Mutations in a nanobody designed against a Limimaricola antitoxin protein

The target is the antitoxin Xre/MbcA/ParS-like toxin-binding domain-containing protein from Limimaricola.

Target sequence: MNMEHGLLLDHCTEPDGSINARIMARALGIDISELRQAAPDQARLRETYSIISIVRPWARSASDTWSWYHGKRLARFGGLTPVAMVQAGRVEELKDFLQAGEALVTSWPPAPDMLAMPCDVRPAANS

Starting nanobody, numbered sequentially along the chain: QVQLVESGGGLVQPGGSLRLSCAASGRTFELIPMNWVRQPPGKGLEWVSGIDGLFGRTTYADSVEGRFTIIRDNDKKMVYLQMTSLKTEDTAVYYCARTRGRDGTLDYEGQGTQVTVSS

The predicted pose of the binder on its target:
Amino acid sequence: MNMEHGLLLDHCTEPDGSINARIMARALGIDISELRQAAPDQARLRETYSIISIVRPWARSASDTWSWYHGKRLARFGGLTPVAMVQAGRVEELKDFLQAGEALVTSWPPAPDMLAMPCDVRPAANS
Amino acid sequence: QVQLVESGGGLVQPGGSLRLSCAASGRTFELIPMNWVRQPPGKGLEWVSGIDGLFGRTTYADSVEGRFTIIRDNDKKMVYLQMTSLKTEDTAVYYCARTRGRDGTLDYEGQGTQVTVSS
């Protein structure tokens, strides 16, 4: 039976808290070898999952999230990618940075519909 | 108390070009979608262009598509609007705005920069 839980990151966690790497790779749309290369053990898998779970709501898809995780140079951290931050043991710095942005960040894809903006434009309340 | 500061406006003839700049700040700038909005004389604000924080995907109002380009520089915390083929209808005060909240509200903080296109 083709199960839908392979499409959602929330289905990667086992009852004991471990991460099922096969399900996670499927949810991200990548080969398991690519995931294992970035996260070769459970500790790294949990850290990877924790970062991806913070940013996933900002992206259109889990595969966009993986592209960001693996490839986006972060100016705040001297050009390190999120995966490089995690591999360097700097997960908590990265989490703090991402969580500080969470209250200010939205899903941004307003439809490119010229007749409707999906959001209001206003002066900042506390500037 | 972080501000958005627009500059680069001026007087230009139809068909001309200008580049607007927005100096931003904040440790999370590179995560935040950024936008240009404008206010033509005697009219309300209208959205012009946006660029997201994750992948730099850009969107444009139909009236400016093909003529304007939005660019961000996360290292310098800058957003630009490169305008070409300017028309008199582009005359407005231009504001840089952050996308904020889950509903996508656009917040502007600066005084804006005046662009005047006159024949």
């Amino acid at each position: 039976m083709n199960m839908e839980h392979g499409l959602l990151l929330d289905h990667c966690t086992e009852p004991d808290g471990s991460i099922n790497a096969r399900i996670m790779a499927r949810a991200l749309g990548i080969d398991i070898s690519e995931l294992r290369q970035a996260a070769p053990d459970q500790a790294r898998l949990r850290e990877t999952y924790s970062i991806i779970s913070i940013v996933r709501p900002w992206a259109r898809s889990a595969s966009d999230t993986w592209s960001w995780y693996h490839g986006k140079r972060l100016a705040r951290f001297g050009g390190l990618t999120p995966v490089a931050m995690v591999q360097a043991g700097r997960v908590e710095e990265l989490k703090d940075f991402l969580q500080a942005g969470e209250a200010l960040v939205t899903s941004w894809p307003p439809a490119p519909d010229m007749l409707a903006m999906p959001c209001d434009v206003r002066p900042a309340a506390n500037s | 108390q972080v501000q958005l500061v627009e500059s680069g406006g001026g007087l230009v003839q139809p068909g001309g070009s200008l580049r607007l700049s927005c100096a931003a700040s904040g440790r999370t700038f590179e995560l935040i979608p950024m936008n240009w909005v404008r206010q033509p004389p005697g009219k309300g604000l209208e959205w012009v262009s946006g660029i997201d924080g994750l992948f730099g995907r850009t969107t444009y109002a139909d009236s400016v598509e093909g003529r304007f380009t939005i660019i961000r520089d996360n290292d310098k915390k800058m957003v630009y609007l490169q305008m070409t083929s300017l028309k008199t209808e582009d005359t407005a005060v231009y504001y840089c705005a952050r996308t904020r909240g889950r509903d996508g509200t656009l917040d502007y903080e600066g005084q804006g920069t005046q662009v005047t296109v006159s024949s």

All structures and binding changes described here are computational predictions, not experimental observations.

1. The starting nanobody is the first template, meaning the best design so far. Its L106 and Y108 lie against target V121 and form backbone hydrogen bonds with target D120, R122 and A124. Would you keep L106Q+Y108E or drop it? Result: Either way; predicted binding hardly shifts, and the template stays. Q106 only grazes the target and E108 has no stable contact. The binder repositions, and new contacts with target P112, L115 and A116 may offset the loss.

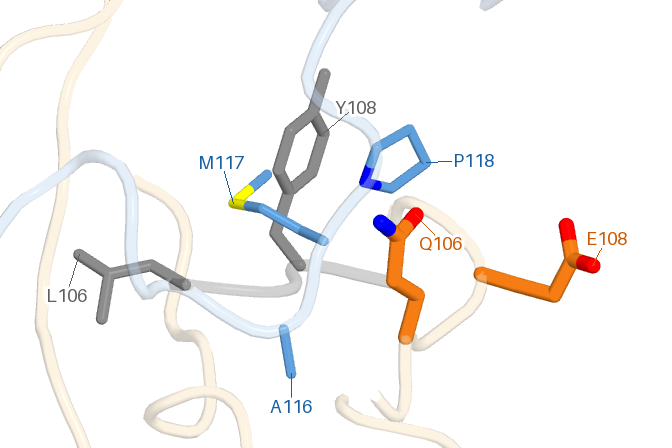
L106Q+Y108E near target A116, M117 and P118, with the old binder overlaid on the new pose, old side chains gray, new ones orange and target residues blue. In every panel, a dashed line is a polar contact in that particular model; the text follows the consensus of the predictions, so the two can differ.

2. Neither G56 nor D103 of the binder contacts the target consistently. Tighter or looser binding after G56D+D103T? Result: Tighter, by prediction, and this becomes the template. In a shifted pose, D56 forms a salt bridge with target K72, while T103 brushes target S107 and M114. The charge pair is a plausible cause, though neither mutation is tested alone.

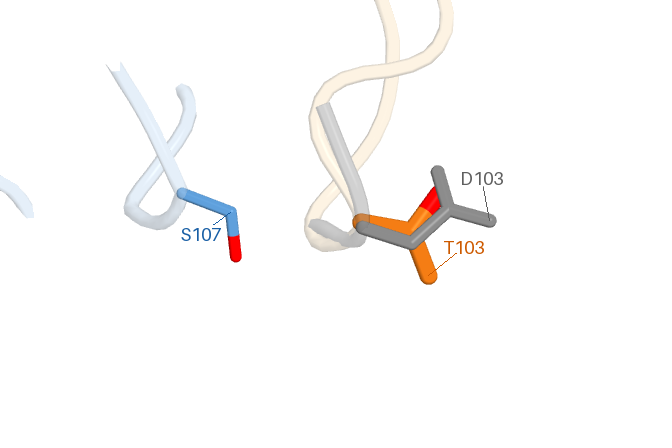
D103T near target S107, with the old binder overlaid on the new pose.

3. Binder E30 touches target L74, A75 and F97 and hydrogen-bonds to the backbone of A75 and R76. Binder R57 sits against the similarly charged target R60. Does E30D+R57Y render the binder less effective? Result: No; it is predicted to be about equally effective, so the template stays. Y57 hydrogen-bonds to target D64 and the R60 backbone, but the pose moves and D30 retains only R76 and F97. Gains and losses may cancel.

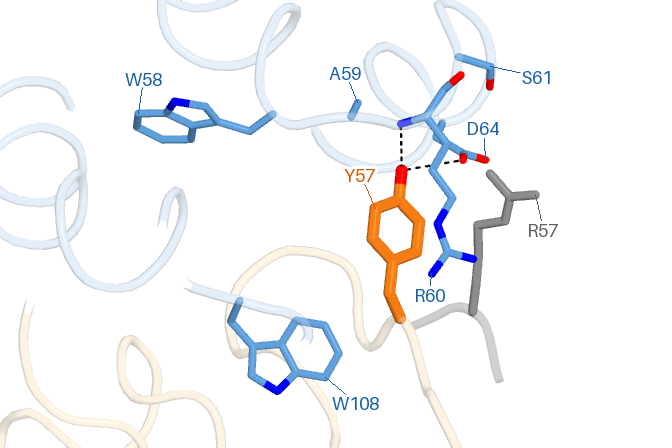
R57Y beside target A59, R60 and D64.

4. Binder D52 rests on target W108, and binder R57 still faces target R60. Would you keep D52E+R57Y or drop it? Result: Keep it; predicted binding improves, making this the template. E52 stays on W108, while Y57 fits against target A59, R60 and D64, hydrogen-bonding to the last two. The pose also adjusts, bringing binder V37 and L45 onto target V121. Trading charge repulsion for hydrogen bonds probably helps, but the gain belongs to the pair.

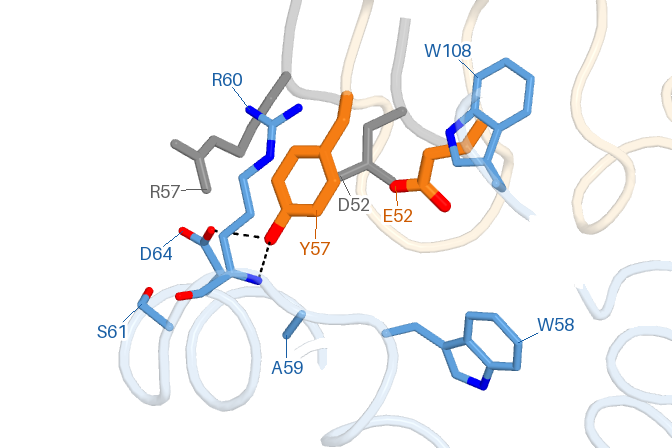
D52E+R57Y with target A59, R60, D64 and W108.

5. Binder E30 holds the target's L74–R76 loop, and binder Y57 engages target A59, R60 and D64. Tighter or looser after E30F+Y57R? Result: Far looser in the prediction, and the design is discarded. No reliable pose emerges, so its contacts are unknown. Phenylalanine cannot make glutamate's side-chain hydrogen bonds, and arginine may restore the repulsion.

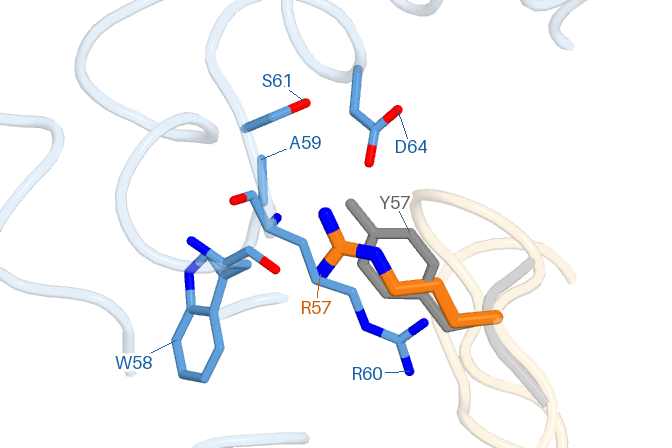
Y57R near target R60 and D64, with the variant overlaid on the template's pose.

6. Binder L54 nestles against target V55 and W58, and binder Y57 bonds with target R60 and D64. Does L54F+Y57Q make the binder less effective? Result: Yes, far less, as modelled; the template stays. F54 still touches V55 and W58 but lacks leucine's backbone hydrogen bond to target W68. Q57 holds only R60. A poorer fit at 54 and reduced contact at 57 could both contribute.

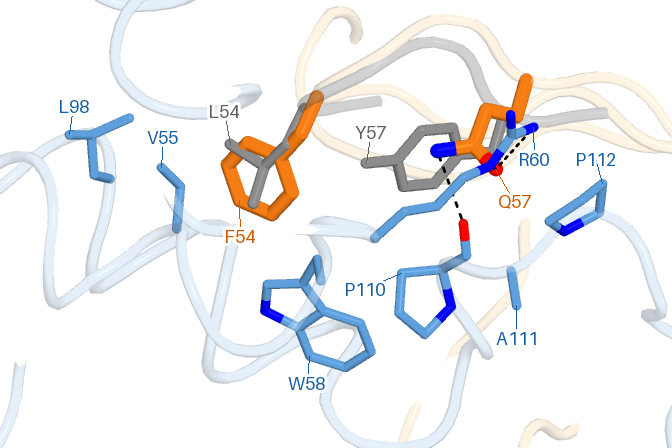
L54F+Y57Q with target V55, W58 and R60.

7. Binder I32 and M34 only skim target L104 and W108, respectively. Would you keep I32T+M34L or drop it? Result: Either way; computed binding is about the same, and the template is retained. Neither new residue makes a lasting target contact, which suggests that those light touches contribute little.

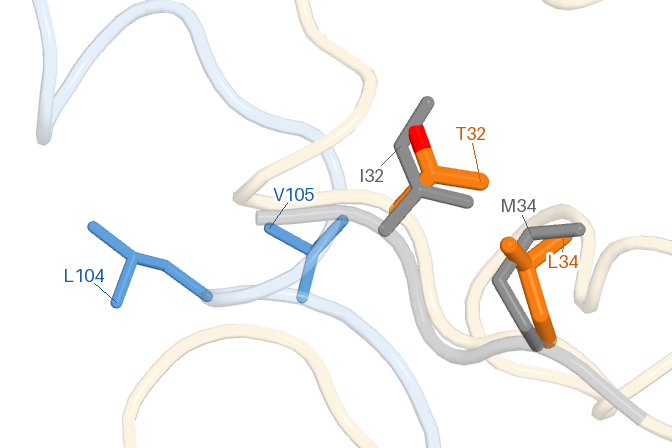
I32T+M34L near target L104 and V105.

8. Binder E30 contacts target L74, A75, R76 and F97, while binder M34 grazes target W108. Tighter or looser after E30D+M34L? Result: Tighter, according to the prediction, and this is the new template. D30 preserves glutamate's contacts, and L34 has no stable target partner. Elsewhere, binder T28, L31 and T59 gain contact with target L104, V105 and W108, respectively. The shorter acid may let its loop settle against the target helix, but each mutation also appears in a neutral pair (designs 3 and 7), so neither earns sole credit.

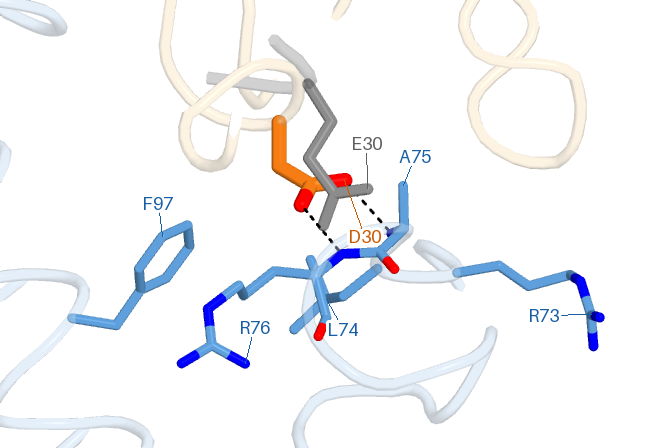
E30D with target L74, A75, R76 and F97.

9. Binder L54 now sits among target V55, W58, W68 and V105, while binder R102 just reaches target T106. Is the binder less effective with L54Y+R102N? Result: Yes, predicted binding is much weaker; the template stays. Y54 adds a hydrogen bond to the target L98 backbone, and N102 makes only glancing contacts. Binder L31 loses target V105, hinting that the larger ring disturbs neighboring packing.

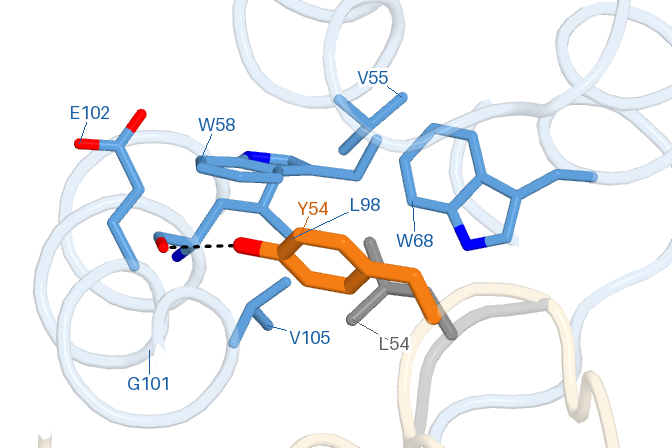
L54Y among target V55, W58, W68, L98 and V105.

10. Binder E52 lies on target W108, and binder Y57 spans target A59, R60 and D64. Would you keep E52D+Y57R or drop it? Result: Drop it; predicted binding suffers. D52 still touches W108, but R57 gives up tyrosine's hydrogen bonds and puts a positive charge beside R60. This reverses the mutations of design 4, with position 57 the likelier cause of the decline.

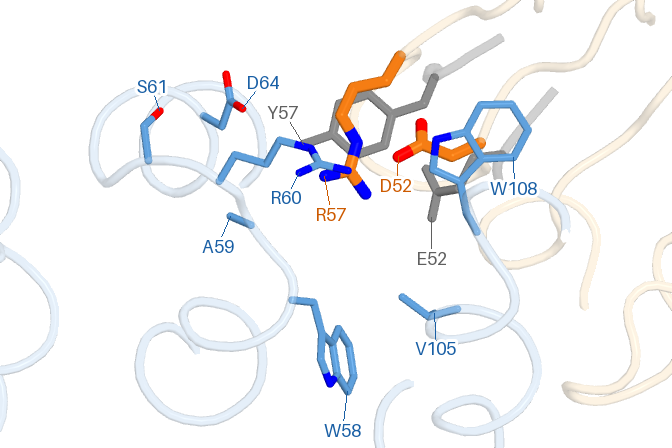
E52D+Y57R with target R60, D64 and W108.

11. Binder Y57 bonds with target R60 and D64, and binder T105 leans on target D120 and R122. Tighter or looser after Y57Q+T105Y? Result: Looser, as computed, so the template stays. Q57 contacts only R60, and Y105 merely brushes target M114. Binder L106 and Y108 also lose their backbone hydrogen bonds to target R122, so either site could account for the loss.

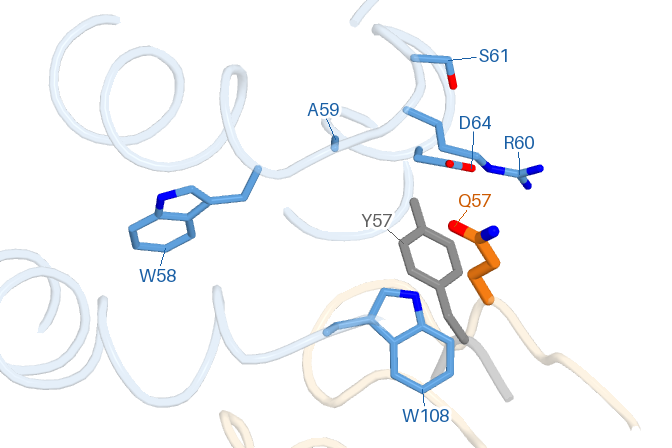
Y57Q beside target A59, R60 and D64.

12. Binder L31 touches target F97 and V105, while binder Y57 covers target A59, R60 and D64. Does L31M+Y57E render the binder less effective? Result: Yes, far less effective by prediction, and the design is set aside. M31 additionally reaches target W58, L98 and G101, and E57 forms a salt bridge with R60. Losing the ring and placing an acid near D64 may outweigh these gains, or methionine may fit poorly despite its reach.

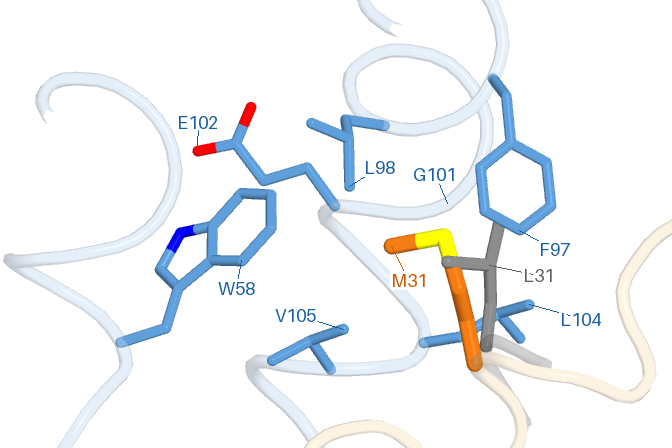
L31M among target W58, F97, L98, G101 and V105.

13. Binder L31 and L54 share target V105, with L31 also on target F97 and L54 on target V55, W58 and W68. Would you keep L31F+L54F or drop it? Result: Drop it; modelled binding suffers greatly. F31 trades V105 for target L98 and G101, and F54 loses both tryptophans. Since both mutations remain hydrophobic, size and shape are the likely problem.

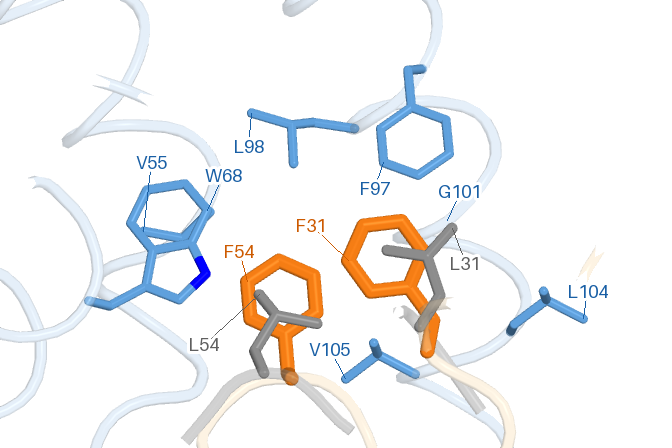
L31F+L54F with target V55, W68, F97, L98 and V105.

14. Binder L54 occupies the target's V55, W58, W68 and V105 patch, and binder R102 lightly touches target T106. Tighter or looser after L54Y+R102T? Result: Much looser in the model; the template stays. Y54 again bonds to the target L98 backbone and T102 remains peripheral, while binder T28 and L31 lose target L104 and V105. The resemblance to design 9 points to tyrosine, although both designs also remove R102.

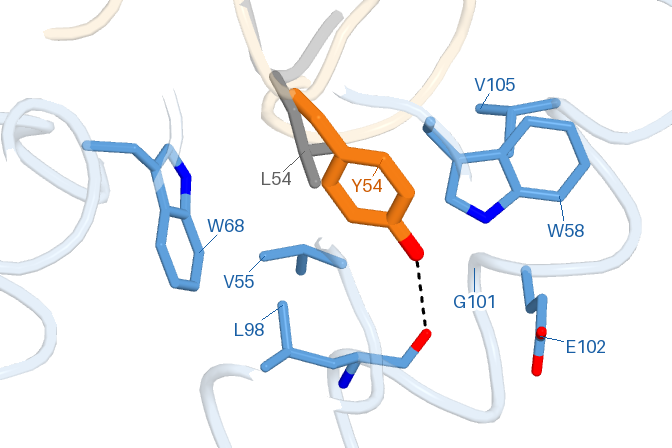
L54Y with target V55, W58, W68, L98 and V105.

15. Binder G50 grazes target W108. Binder L106 rests on target V121 and pairs its backbone with target D120 and R122. Does G50Y+L106I leave the binder less effective? Result: Yes, predicted binding falls sharply, and the template stays. Both new residues keep the old contacts, so these do not explain the fall. Binder T28, D30 and L31 lose packing elsewhere, perhaps because replacing glycine with a large ring strains the nanobody.

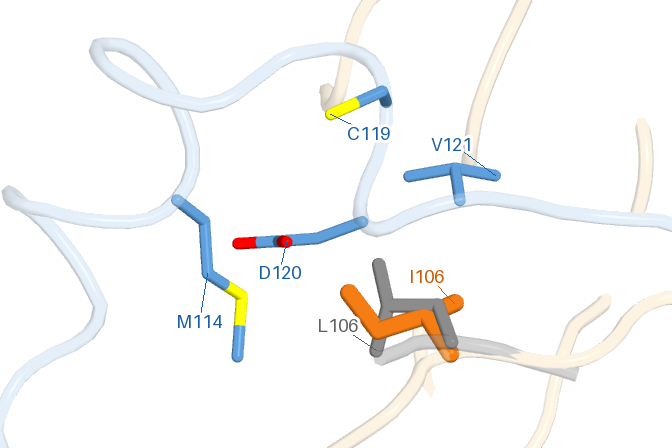
L106I near target M114, C119, D120 and V121.

16. Binder I32 lies against target L104, while binder T103 has no consistent target contact. Would you keep I32W+T103W or drop it? Result: Drop it; expected binding is far weaker. W103 meets target S107, but W32 leaves L104 and only skims target A103. Binder T28 also loses L104, and binder L31 and L54 lose target V105. The added bulk plausibly unseats the binder from this helix.

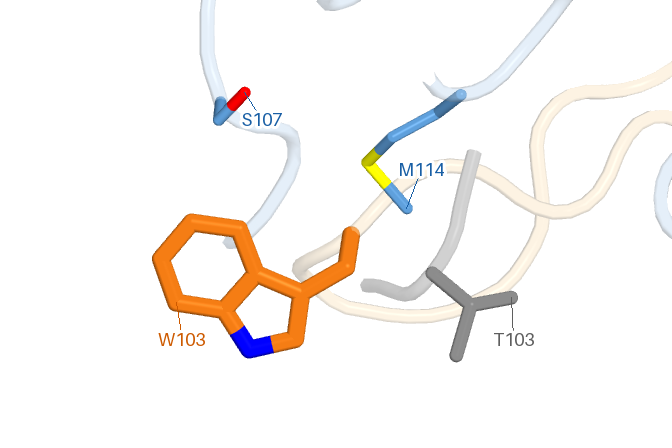
T103W near target S107 and M114.

The best overall is design 8, which carries E30D+M34L+D52E+G56D+R57Y+D103T. It is predicted to bind far better than the starting nanobody, with a confidently modelled interface.

Final sequence: QVQLVESGGGLVQPGGSLRLSCAASGRTFDLIPLNWVRQPPGKGLEWVSGIEGLFDYTTYADSVEGRFTIIRDNDKKMVYLQMTSLKTEDTAVYYCARTRGRTGTLDYEGQGTQVTVSS

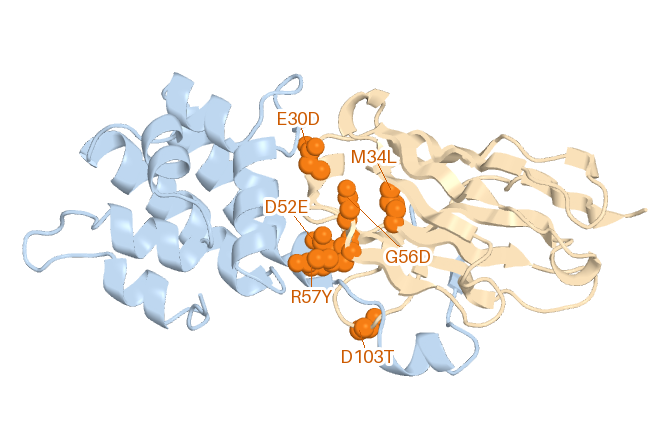
The final complex, with the target pale blue, the binder pale orange and side chains that differ from the start as orange spheres.

The predictions favor moderately sized hydrophobic residues against the target's helices: leucine at binder 31 for target F97 and V105, and leucine at binder 54 for target V55, W58, W68 and V105. Around this patch they favor an acid at binder 30 for the target A75–R76 backbone, aspartate at 56 for target K72, and tyrosine at 57 for target R60 and D64, together with glutamate at 52 against target W108. Binder residues 105–109 extend the interface along target D120–A124, partly through backbone pairing, although design 1 suggests that another pose can compensate.

The predictions disfavor designs with aromatic rings at binder 30, 31, 32, 50, 54 or 105, and those replacing Y57 with arginine, glutamine or glutamate. Because all mutations come in pairs, these preferences are inferences. Overall, they favor adding polar partners around the hydrophobic patch while preserving the fit against target L104 and V105.